# Nanobody mutations at the surface of a sulfur relay protein

The binder covered a largely helical surface where aromatic side chains lay among charged ones. The target was a TusE/DsrC/DsvC family sulfur relay protein from a Gammaproteobacteria bacterium. Nothing was measured experimentally; all structures and binding effects were computed predictions.

Target sequence: MTNIEQNTSYSPTGNNDSSDRAREVENWNIEQLMHNADQHGVDISDHHLDVIHFLRDYYVENGWPKKTHELTRLLDKKFKHIGGKRYLHQLFPQGPLTQGAQLAGLPALYNVVDRSFGTAH

Starting nanobody: DVQLVESGGGVVQPGGSLRLSCVASGYTLYISSTGWYRQAPGKEREKVAHINIVDEIDYADSAKGRFTISRDESKNTVYLQMNSLRPEDTAAYYCRAYVKSRRKEYWGQGTLVTVSS

The predicted pose of the binder on its target:
């Protein structure tokens, strides 16, 4: 299915094509990430960086999906080799979409259910 | 300091096979758009195969049915399996990674593939 803005995606800031979204988020960098993560008690690992970079490119290319579970499933599949969604919730205790987007300098997703019911504390 | 290093090129007879590898350092390949391009002498560089960030694969018409792009996440490596090679496949083959959120692309130095009798 071609995702040519056929009501399958959105941008919370109204940036409806990839070029606009790229400009929207271009001022993010690793120094800002490390500062932000430190303030939130997150010790950034290479796996955190992988997820953050993936979310940044995904948003720029696609916007956010209106069906948020599609992105949750994609993350689980994409990162299956390191433990999938269970491990992603260990990396991002407040949720890989909620906390991941915030650390990635991306606009928040609407109506996210971002908790893992299988994660032990 | 991202580096992409291709390998696996060589000289092969028509109908033969080669497997190209692209290993990255300083960057994780499977979280961005990655692909193979080629450039024959006197011609423009052209896409051969591509995996986007949602794992959708696209092949150039000249590669369909003969070439397969794949990756091994644990080795940070992207492959191009080339079967049923033809003289017109002779080219320098390049690995490319593109980080769309930064409009930044990375290229390897290339590996030569020669298909001749």
């Amino acid at each position: 299915m071609t995702n040519i803005e056929q009501n399958t995606s959105y941008s919370p800031t109204g940036n409806n094509d990839s070029s606009d979204r790229a400009r929207e988020v271009e001022n993010w960098n690793i120094e800002q990430l490390m500062h932000n993560a430190d303030q939130h008690g997150v010790d950034i690992s290479d796996h955190h960086l992988d997820v953050i970079h993936f979310l940044r490119d995904y948003y720029v290319e696609n916007g956010w999906p209106k069906k948020t579970h599609e992105l949750t499933r994609l993350l689980d599949k994409k990162f299956k080799h390191i433990g999938g969604k269970r491990y992603l919730h260990q990396l991002f205790p407040q949720g890989p979409l909620t906390q991941g987007a915030q650390l990635a300098g991306l606009p928040a997703l609407y109506n996210v259910v971002d908790r893992s019911f299988g994660t032990a504390h | 300091d991202v580096q992409l290093v291709e390998s696996g090129g060589g000289v092969v007879q028509p109908g033969g096979s080669l497997r190209l590898s692209c290993v990255a350092s300083g960057y994780t390949l499977y979280i961005s758009s990655t692909g193979w391009y080629r450039q024959a002498p006197g011609k423009e560089r052209e896409k051969v195969a591509h995996i986007n960030i949602v794992d959708e694969i696209d092949y150039a018409d000249s590669a369909k049915g003969r070439f397969t792009i794949s990756r091994d996440e644990s080795k940070n490596t992207v492959y191009l399996q080339m079967n049923s090679l033809r003289p017109e496949d002779t080219a320098a083959y390049y690995c490319r990674a593109y980080v769309k959120s930064r409009r930044k692309e990375y290229w390897g130095q290339g590996t030569l593939v020669t298909v001749s009798s």

Numbering is sequential along each chain and follows no antibody scheme. In the starting model, the binder's CDR1 loop lay against target F54 and F79, CDR2 reached Y58, L74 and K78, and CDR3 met E26, R56, D57 and E61. Each variant was made from the running best and compared with it.

## CDR1 and the target's F79 patch

In simulations of the complex, Y30Q/K100R was predicted to bind far less favorably than the starting design. Binder Y30 in CDR1 had rested on target F79, and K100 in CDR3 on target E61. The variant could not be placed reliably, so removal of the aromatic ring was only a plausible cause.

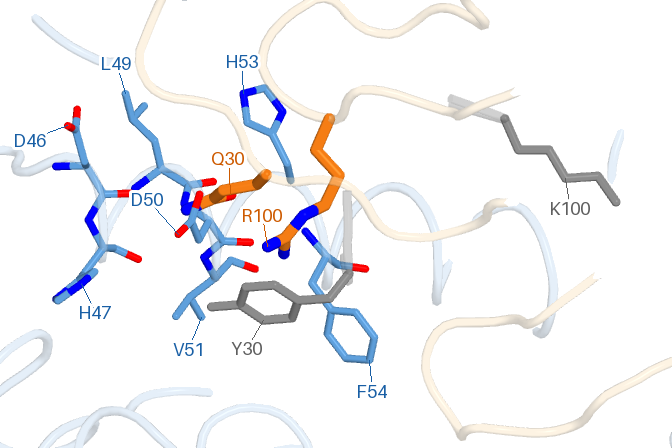
Y30Q/K100R laid onto the earlier pose near target D50, H53 and F54, with old side chains gray, new ones orange and target residues blue. Dashes in these pictures mark polar contacts in a single prediction; the text counts only contacts that most of the models share.

With Y30F/S33G/I53S, the binder was predicted to grip the target worse. Its position was again uncertain. In CDR2, I53 had contacted target F54, D57 and Y58, a partly aromatic surface that a small, polar serine would probably cover poorly. S33 in CDR1 had only grazed target E61.

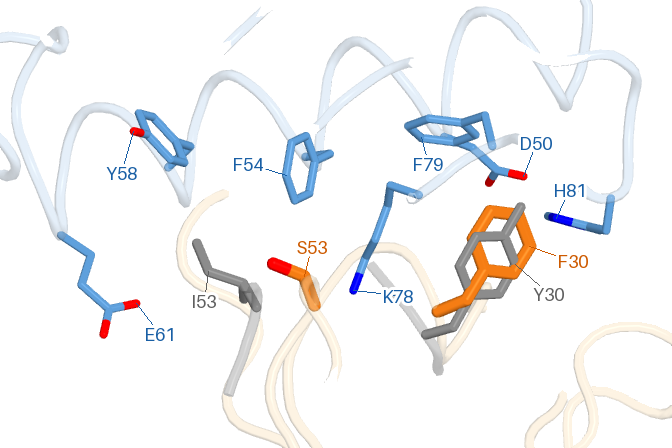
Y30F and I53S laid onto the earlier pose near target F54, Y58 and F79.

Introducing Y30F/Y98Q increased predicted affinity, and this variant became the running best. F30 lay against target K78, F79 and H81 and formed a backbone hydrogen bond to K78. In CDR3, Q98 brushed target D57, whereas tyrosine had made no lasting contact. A ring without a hydroxyl may have settled better beside F79, although neither mutation was isolated.

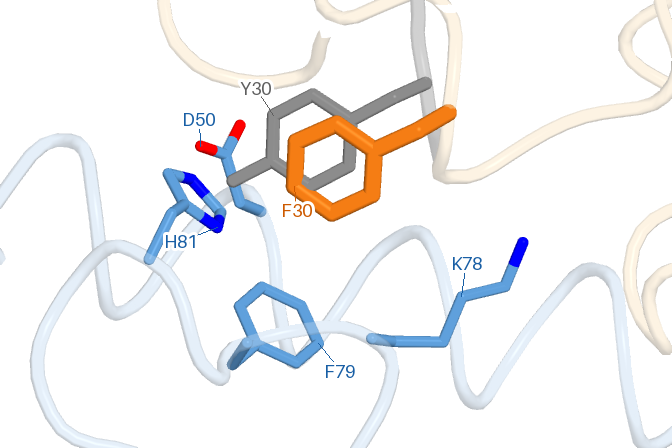
Y30F beside target K78, F79 and H81.

Compared with the running best, F30W/N52S was predicted to enhance affinity, and both mutations were carried forward. W30 kept the backbone bond to target K78 and packed against F79 and H81, which its broader ring may have suited. Position 52 in CDR2 stayed marginal, grazing target K78 instead of E61. Binder I31 gained contact with target H53, although the D55 salt bridge to target K77 and the K100 backbone bond to target D57 disappeared.

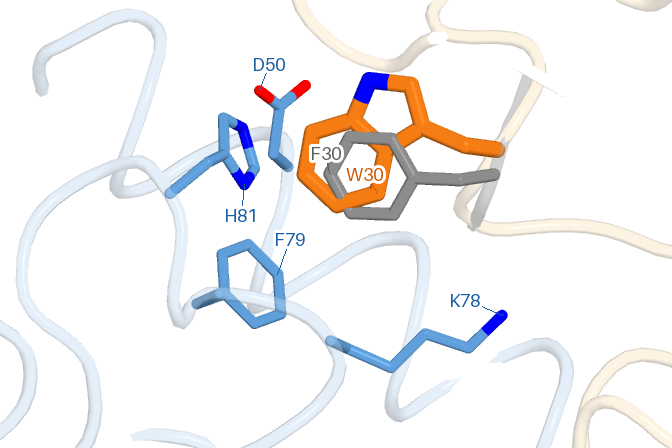
F30W beside target K78, F79 and H81.

## The loops around target D57

In terms of predicted binding, S52Y/S101I made the binder far inferior to the running best. No dependable pose emerged. S101 in CDR3 had sat against target R56 and D57, hydrogen-bonding to D57 through both backbone and side chain. Isoleucine lacks the hydroxyl and adds bulk, either of which could have mattered, as could the larger residue at 52.

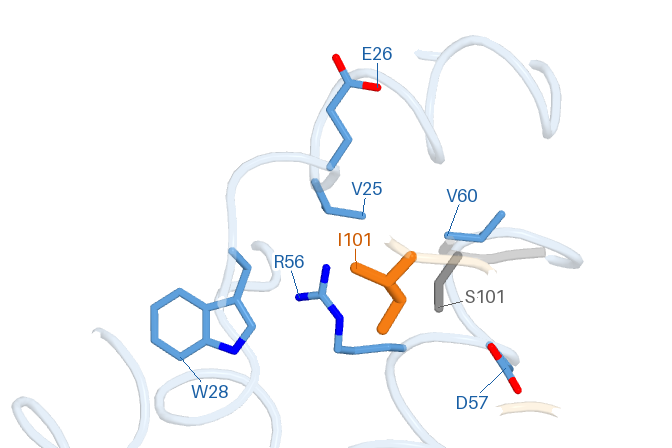
S101I near target R56, D57 and V60.

The S32Y/S33L change seemed to hurt predicted binding greatly. Both CDR1 serines had been at the fringe of the interface; Y32 only skimmed target H53 and D57, and L33 found no stable partner. Binder W30 gained contact with target D50 but lost its backbone bond to K78, while binder T28 lost its hydrogen bond to D50. The added bulk may have displaced the loop.

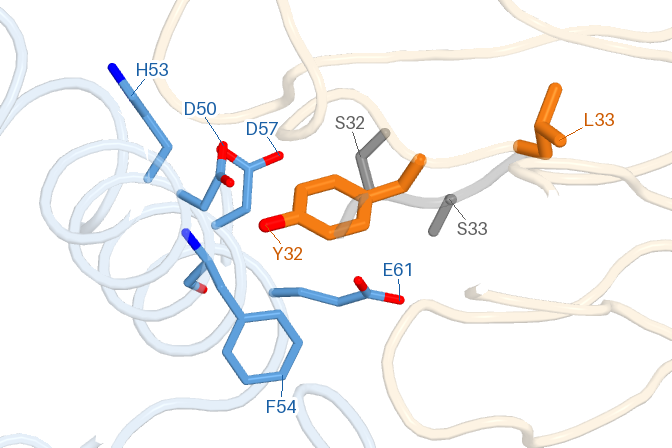
S32Y/S33L near target H53, D57 and E61.

When simulated with the target, S33T/S101L was predicted to bind far less favorably than the running best. Its placement was unresolved. Like isoleucine, leucine at 101 could not supply serine's side-chain hydrogen bond to target D57, though threonine at 33 may also have contributed.

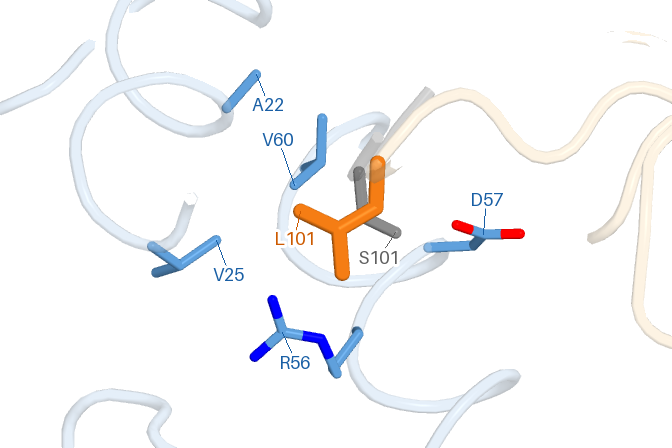
S101L near target R56, D57 and V60.

With I53V/R102Y, the binder was expected to grip the target about the same, and neither mutation was kept. V53 retained target F54, Y58 and the backbone bond to K78, exchanging contact with D57 for E61. In CDR3, Y102 packed against target W28 and H53 and hydrogen-bonded to H53, which arginine had scarcely reached. Binder K100 also regained its backbone bond to target D57, yet these additions brought no net predicted benefit.

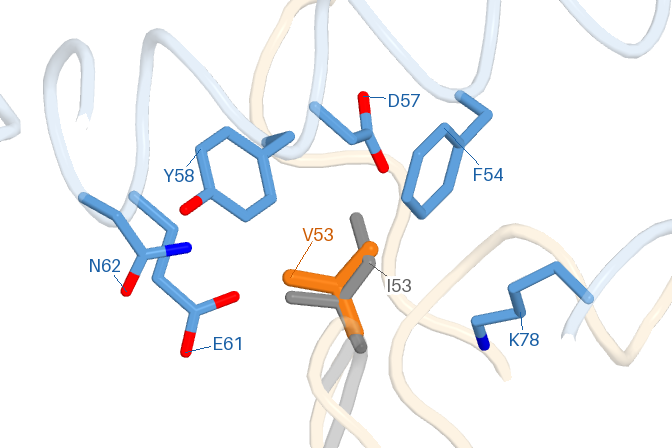
I53V among target F54, Y58, E61 and K78.

## The central helix from D50 to N62

Introducing I31W/V54Q sharply decreased predicted affinity. W31 in CDR1 touched the same target residues as isoleucine: D50, H53 and F54. Q54 in CDR2 hydrogen-bonded to target Y58 and reached N62, but gave up valine's nonpolar contact with L74. New salt bridges formed to target K77 and K78, while the W30 backbone bond to K78 was lost. The added polar contacts apparently did not make up for a poorer fit.

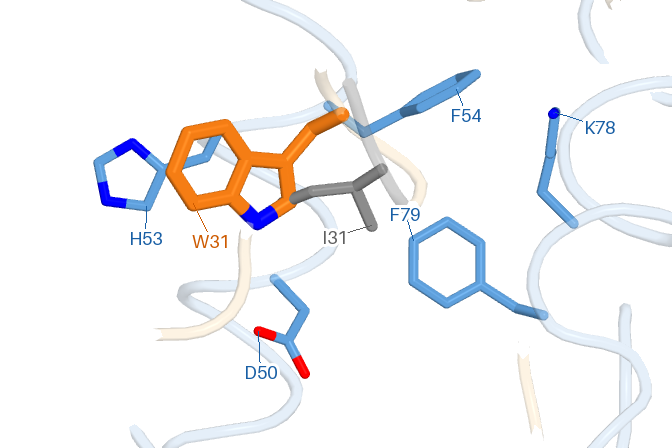
I31W beside target D50, H53 and F54.

Relative to the running best, Y27K/I53V/Q98V was predicted to reduce affinity greatly. Position 27 in CDR1 remained peripheral, near target D46 instead of D57, and V98 lost glutamine's faint contact with D57. V53 kept target F54 and its backbone bond to K78 but left D57 and Y58. Binder T28 and W30 lost their hydrogen bonds to target D50 and K78, respectively. Because I53V had been tolerated earlier, its companions were the likelier cause.

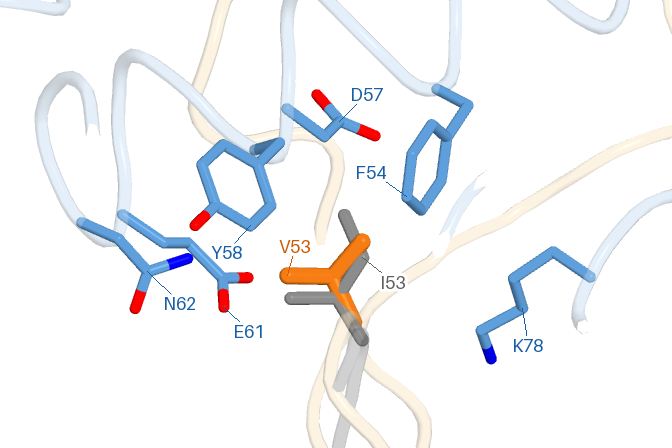
I53V near target F54, Y58 and K78.

In predicted binding to the target, S52D/R102N left the binder far inferior to the running best. The model gave no trustworthy arrangement. Binder S52 and R102 had only lightly touched target K78 and H53, so contacts did not explain the result. Shifting the binder's charge toward negative may have been unfavorable beside the acidic target D57 and E61.

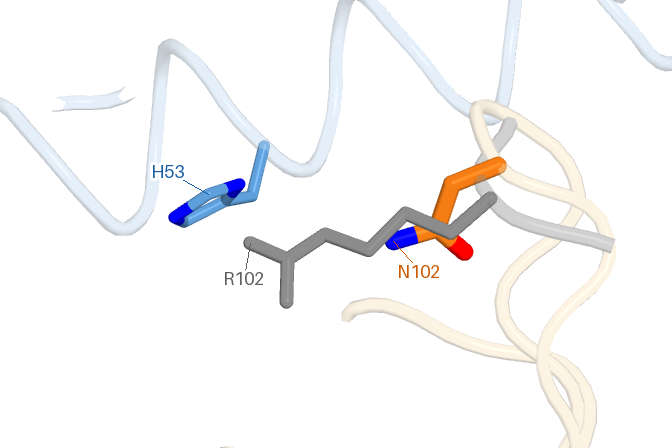
R102N laid onto the earlier pose beside target H53.

The I31T/S33L change appeared to hurt predicted binding severely. The binder adopted a different pose, with T31 against target D57 and E61 instead of D50, H53 and F54, and L33 without a steady partner. The smaller, more polar threonine may have anchored CDR1 less well, although S33L had also appeared in an earlier unfavorable variant.

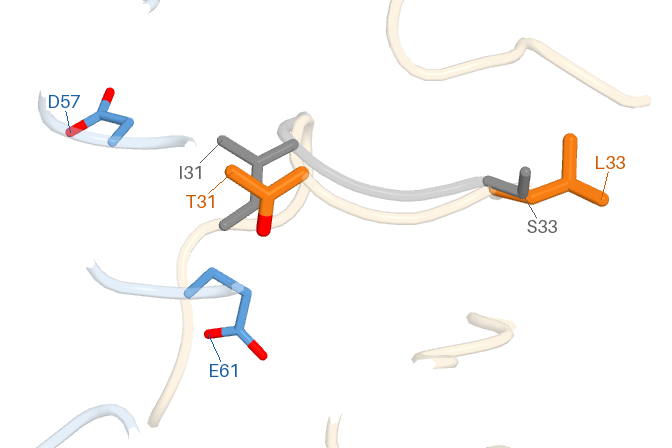
I31T/S33L near target D57 and E61, with the old binder laid onto the new pose.

In the simulated complex, T28S/I53V/K100L was predicted to bind more favorably, and it became the running best. S28 in CDR1 preserved the hydrogen bond to target D50 while shedding threonine's packing there. V53 covered target F54, D57, Y58 and E61, adding a backbone bond to E61 to the one with K78. L100 gave up lysine's salt bridge with target E61 but packed against V60 and E61 and bonded to D57 through its backbone. Nonpolar contact with V60 may have outweighed an exposed charge pair, but the gain could not be assigned to one mutation.

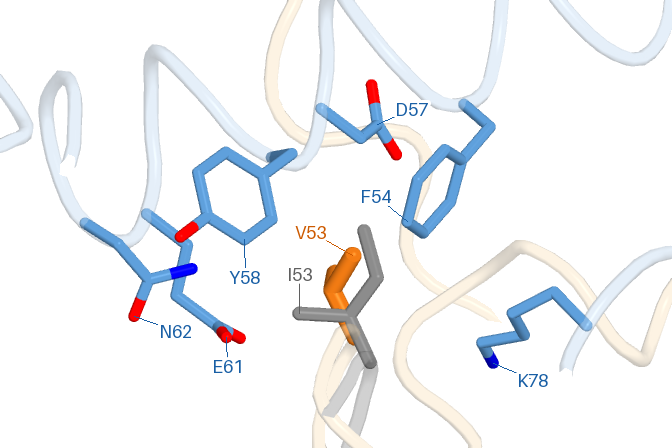
I53V among target F54, D57, Y58, E61 and K78.

## The flanks and center of the interface

With W30Y/L100V, the binder was predicted to grip the target much worse. Y30 kept tryptophan's contacts and added target D50 through packing and a hydrogen bond, while V100 kept leucine's and added packing on target D57. However, binder V53 lost target D57 and Y58, and I31 traded target H53 for F79. The smaller side chains may have shifted the binder away from its fit on the central helix.

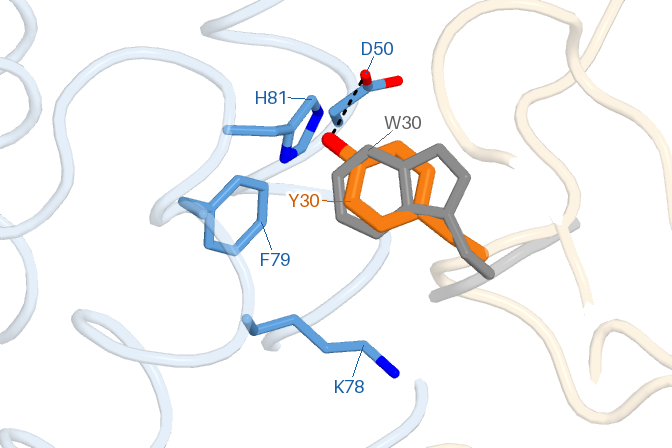
W30Y beside target D50, K78, F79 and H81.

Introducing D55N/S101N/R103K greatly decreased computed affinity. In CDR2, N55 replaced the salt bridge to target K78 with a hydrogen bond. In CDR3, K103 lost arginine's salt bridge to target E26 and its packing on R23, yet stayed near that residue's positive charge. N101 still hydrogen-bonded to target D57 and added a bond to R56, so the lost charge pairs were the more evident explanation.

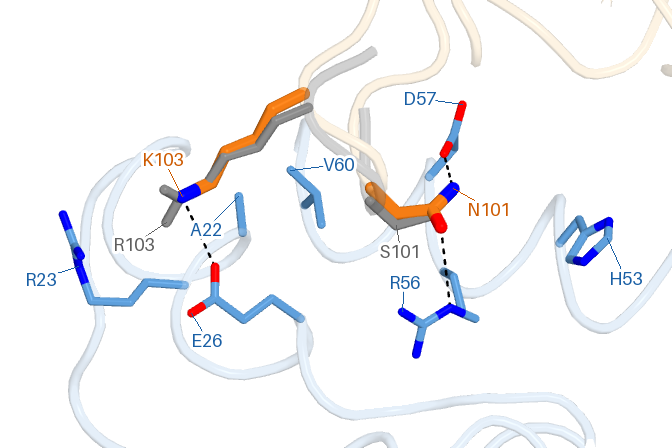
S101N and R103K near target R23, E26, R56 and D57.

Against the running best, Y27Q/V53A was expected to reduce affinity substantially. Binder Y27 had come to lie against target H53, which glutamine hardly reached. A53 kept target F54 and the backbone bond to K78 but lost D57, Y58 and E61, including the backbone bond to E61. Alanine was probably too small to span this patch.

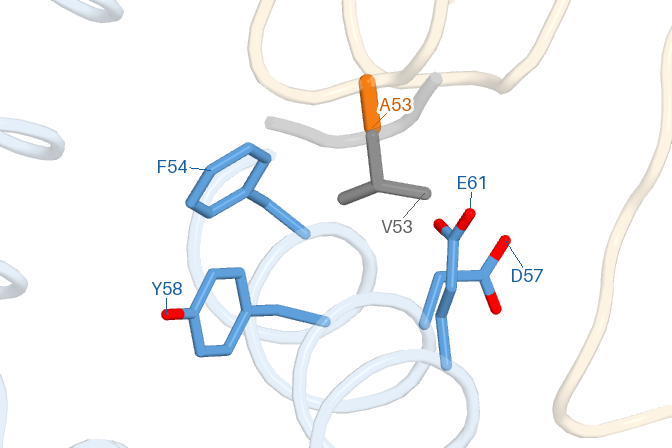
V53A near target F54, D57, Y58 and E61.

In predicted binding, S32E/L100Y/S101G rendered the binder far inferior to the running best. The binder had no well-defined position. E32 introduced negative charge where serine had grazed target D57, Y100 enlarged the side chain facing target V60 and E61, and G101 removed the hydroxyl that bonded to D57. Any of these could have contributed.

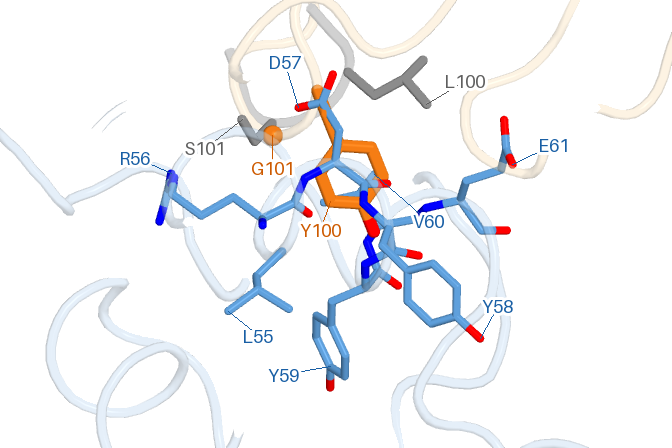
L100Y and S101G laid onto the earlier pose near target R56, D57, V60 and E61.

The S52Y/D55Q change seemed to hurt predicted binding. Y52 packed against target E61, which serine had only brushed. Q55 contacted target L74 and K78, but a hydrogen bond replaced the salt bridge to K78. Binder V53 lost its backbone bond to target K78, and V54 left L74 while gaining a backbone bond to E61. As with D55N, neutralizing the aspartate may have loosened this edge.

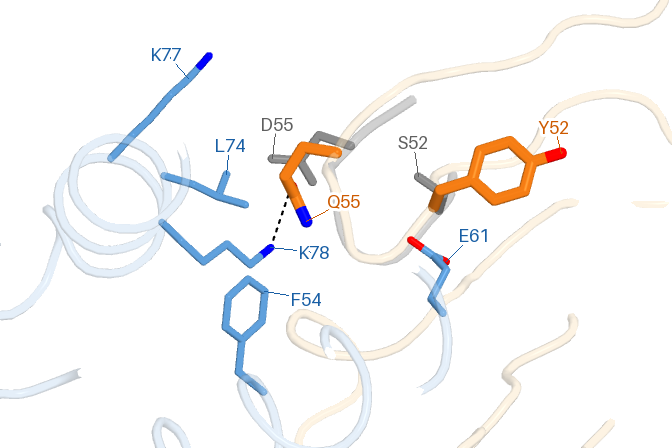
S52Y/D55Q near target E61, L74 and K78.

## The assembled interface

The overall best design carried T28S/Y30W/N52S/I53V/Y98Q/K100L. It was predicted to bind far better than the start, with a confidently modelled interface.

Final sequence: DVQLVESGGGVVQPGGSLRLSCVASGYSLWISSTGWYRQAPGKEREKVAHISVVDEIDYADSAKGRFTISRDESKNTVYLQMNSLRPEDTAAYYCRAQVLSRRKEYWGQGTLVTVSS

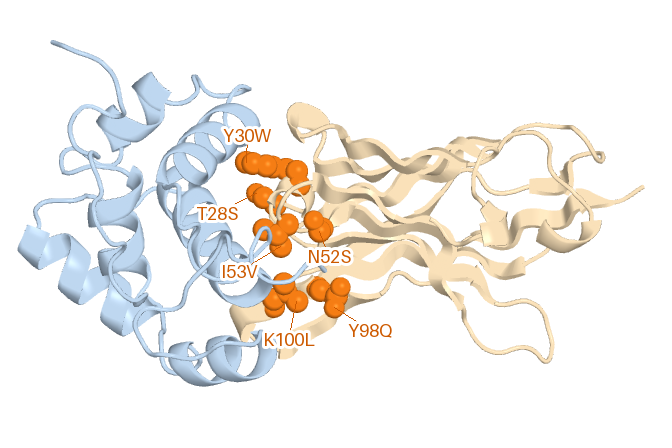
The whole final complex, with the target pale blue, the binder pale orange and side chains that differ from the start as orange spheres.

Because mutations were always combined, preferences at single positions remained inferences. The predictions favored a large aromatic residue, tryptophan, at binder position 30 against target K78, F79 and H81. They also favored medium-sized aliphatic side chains along the central helix: binder I31 on target H53 and F54, V53 on F54 and Y58, V54 between Y58 and L74, and L100 on V60. Around these, the preferred polar groups were small hydroxyl side chains at binder 28 and 101 for target D50 and D57, aspartate at 55 for target K78, and arginine at 103 for target E26.

The predictions disfavored variants that enlarged binder positions 32, 33 or 52, replaced S101, cut position 53 to alanine or serine, or broke the flanking salt bridges. Extra hydrogen bonds did not rescue variants that disturbed the central packing or the backbone bonds to target K78.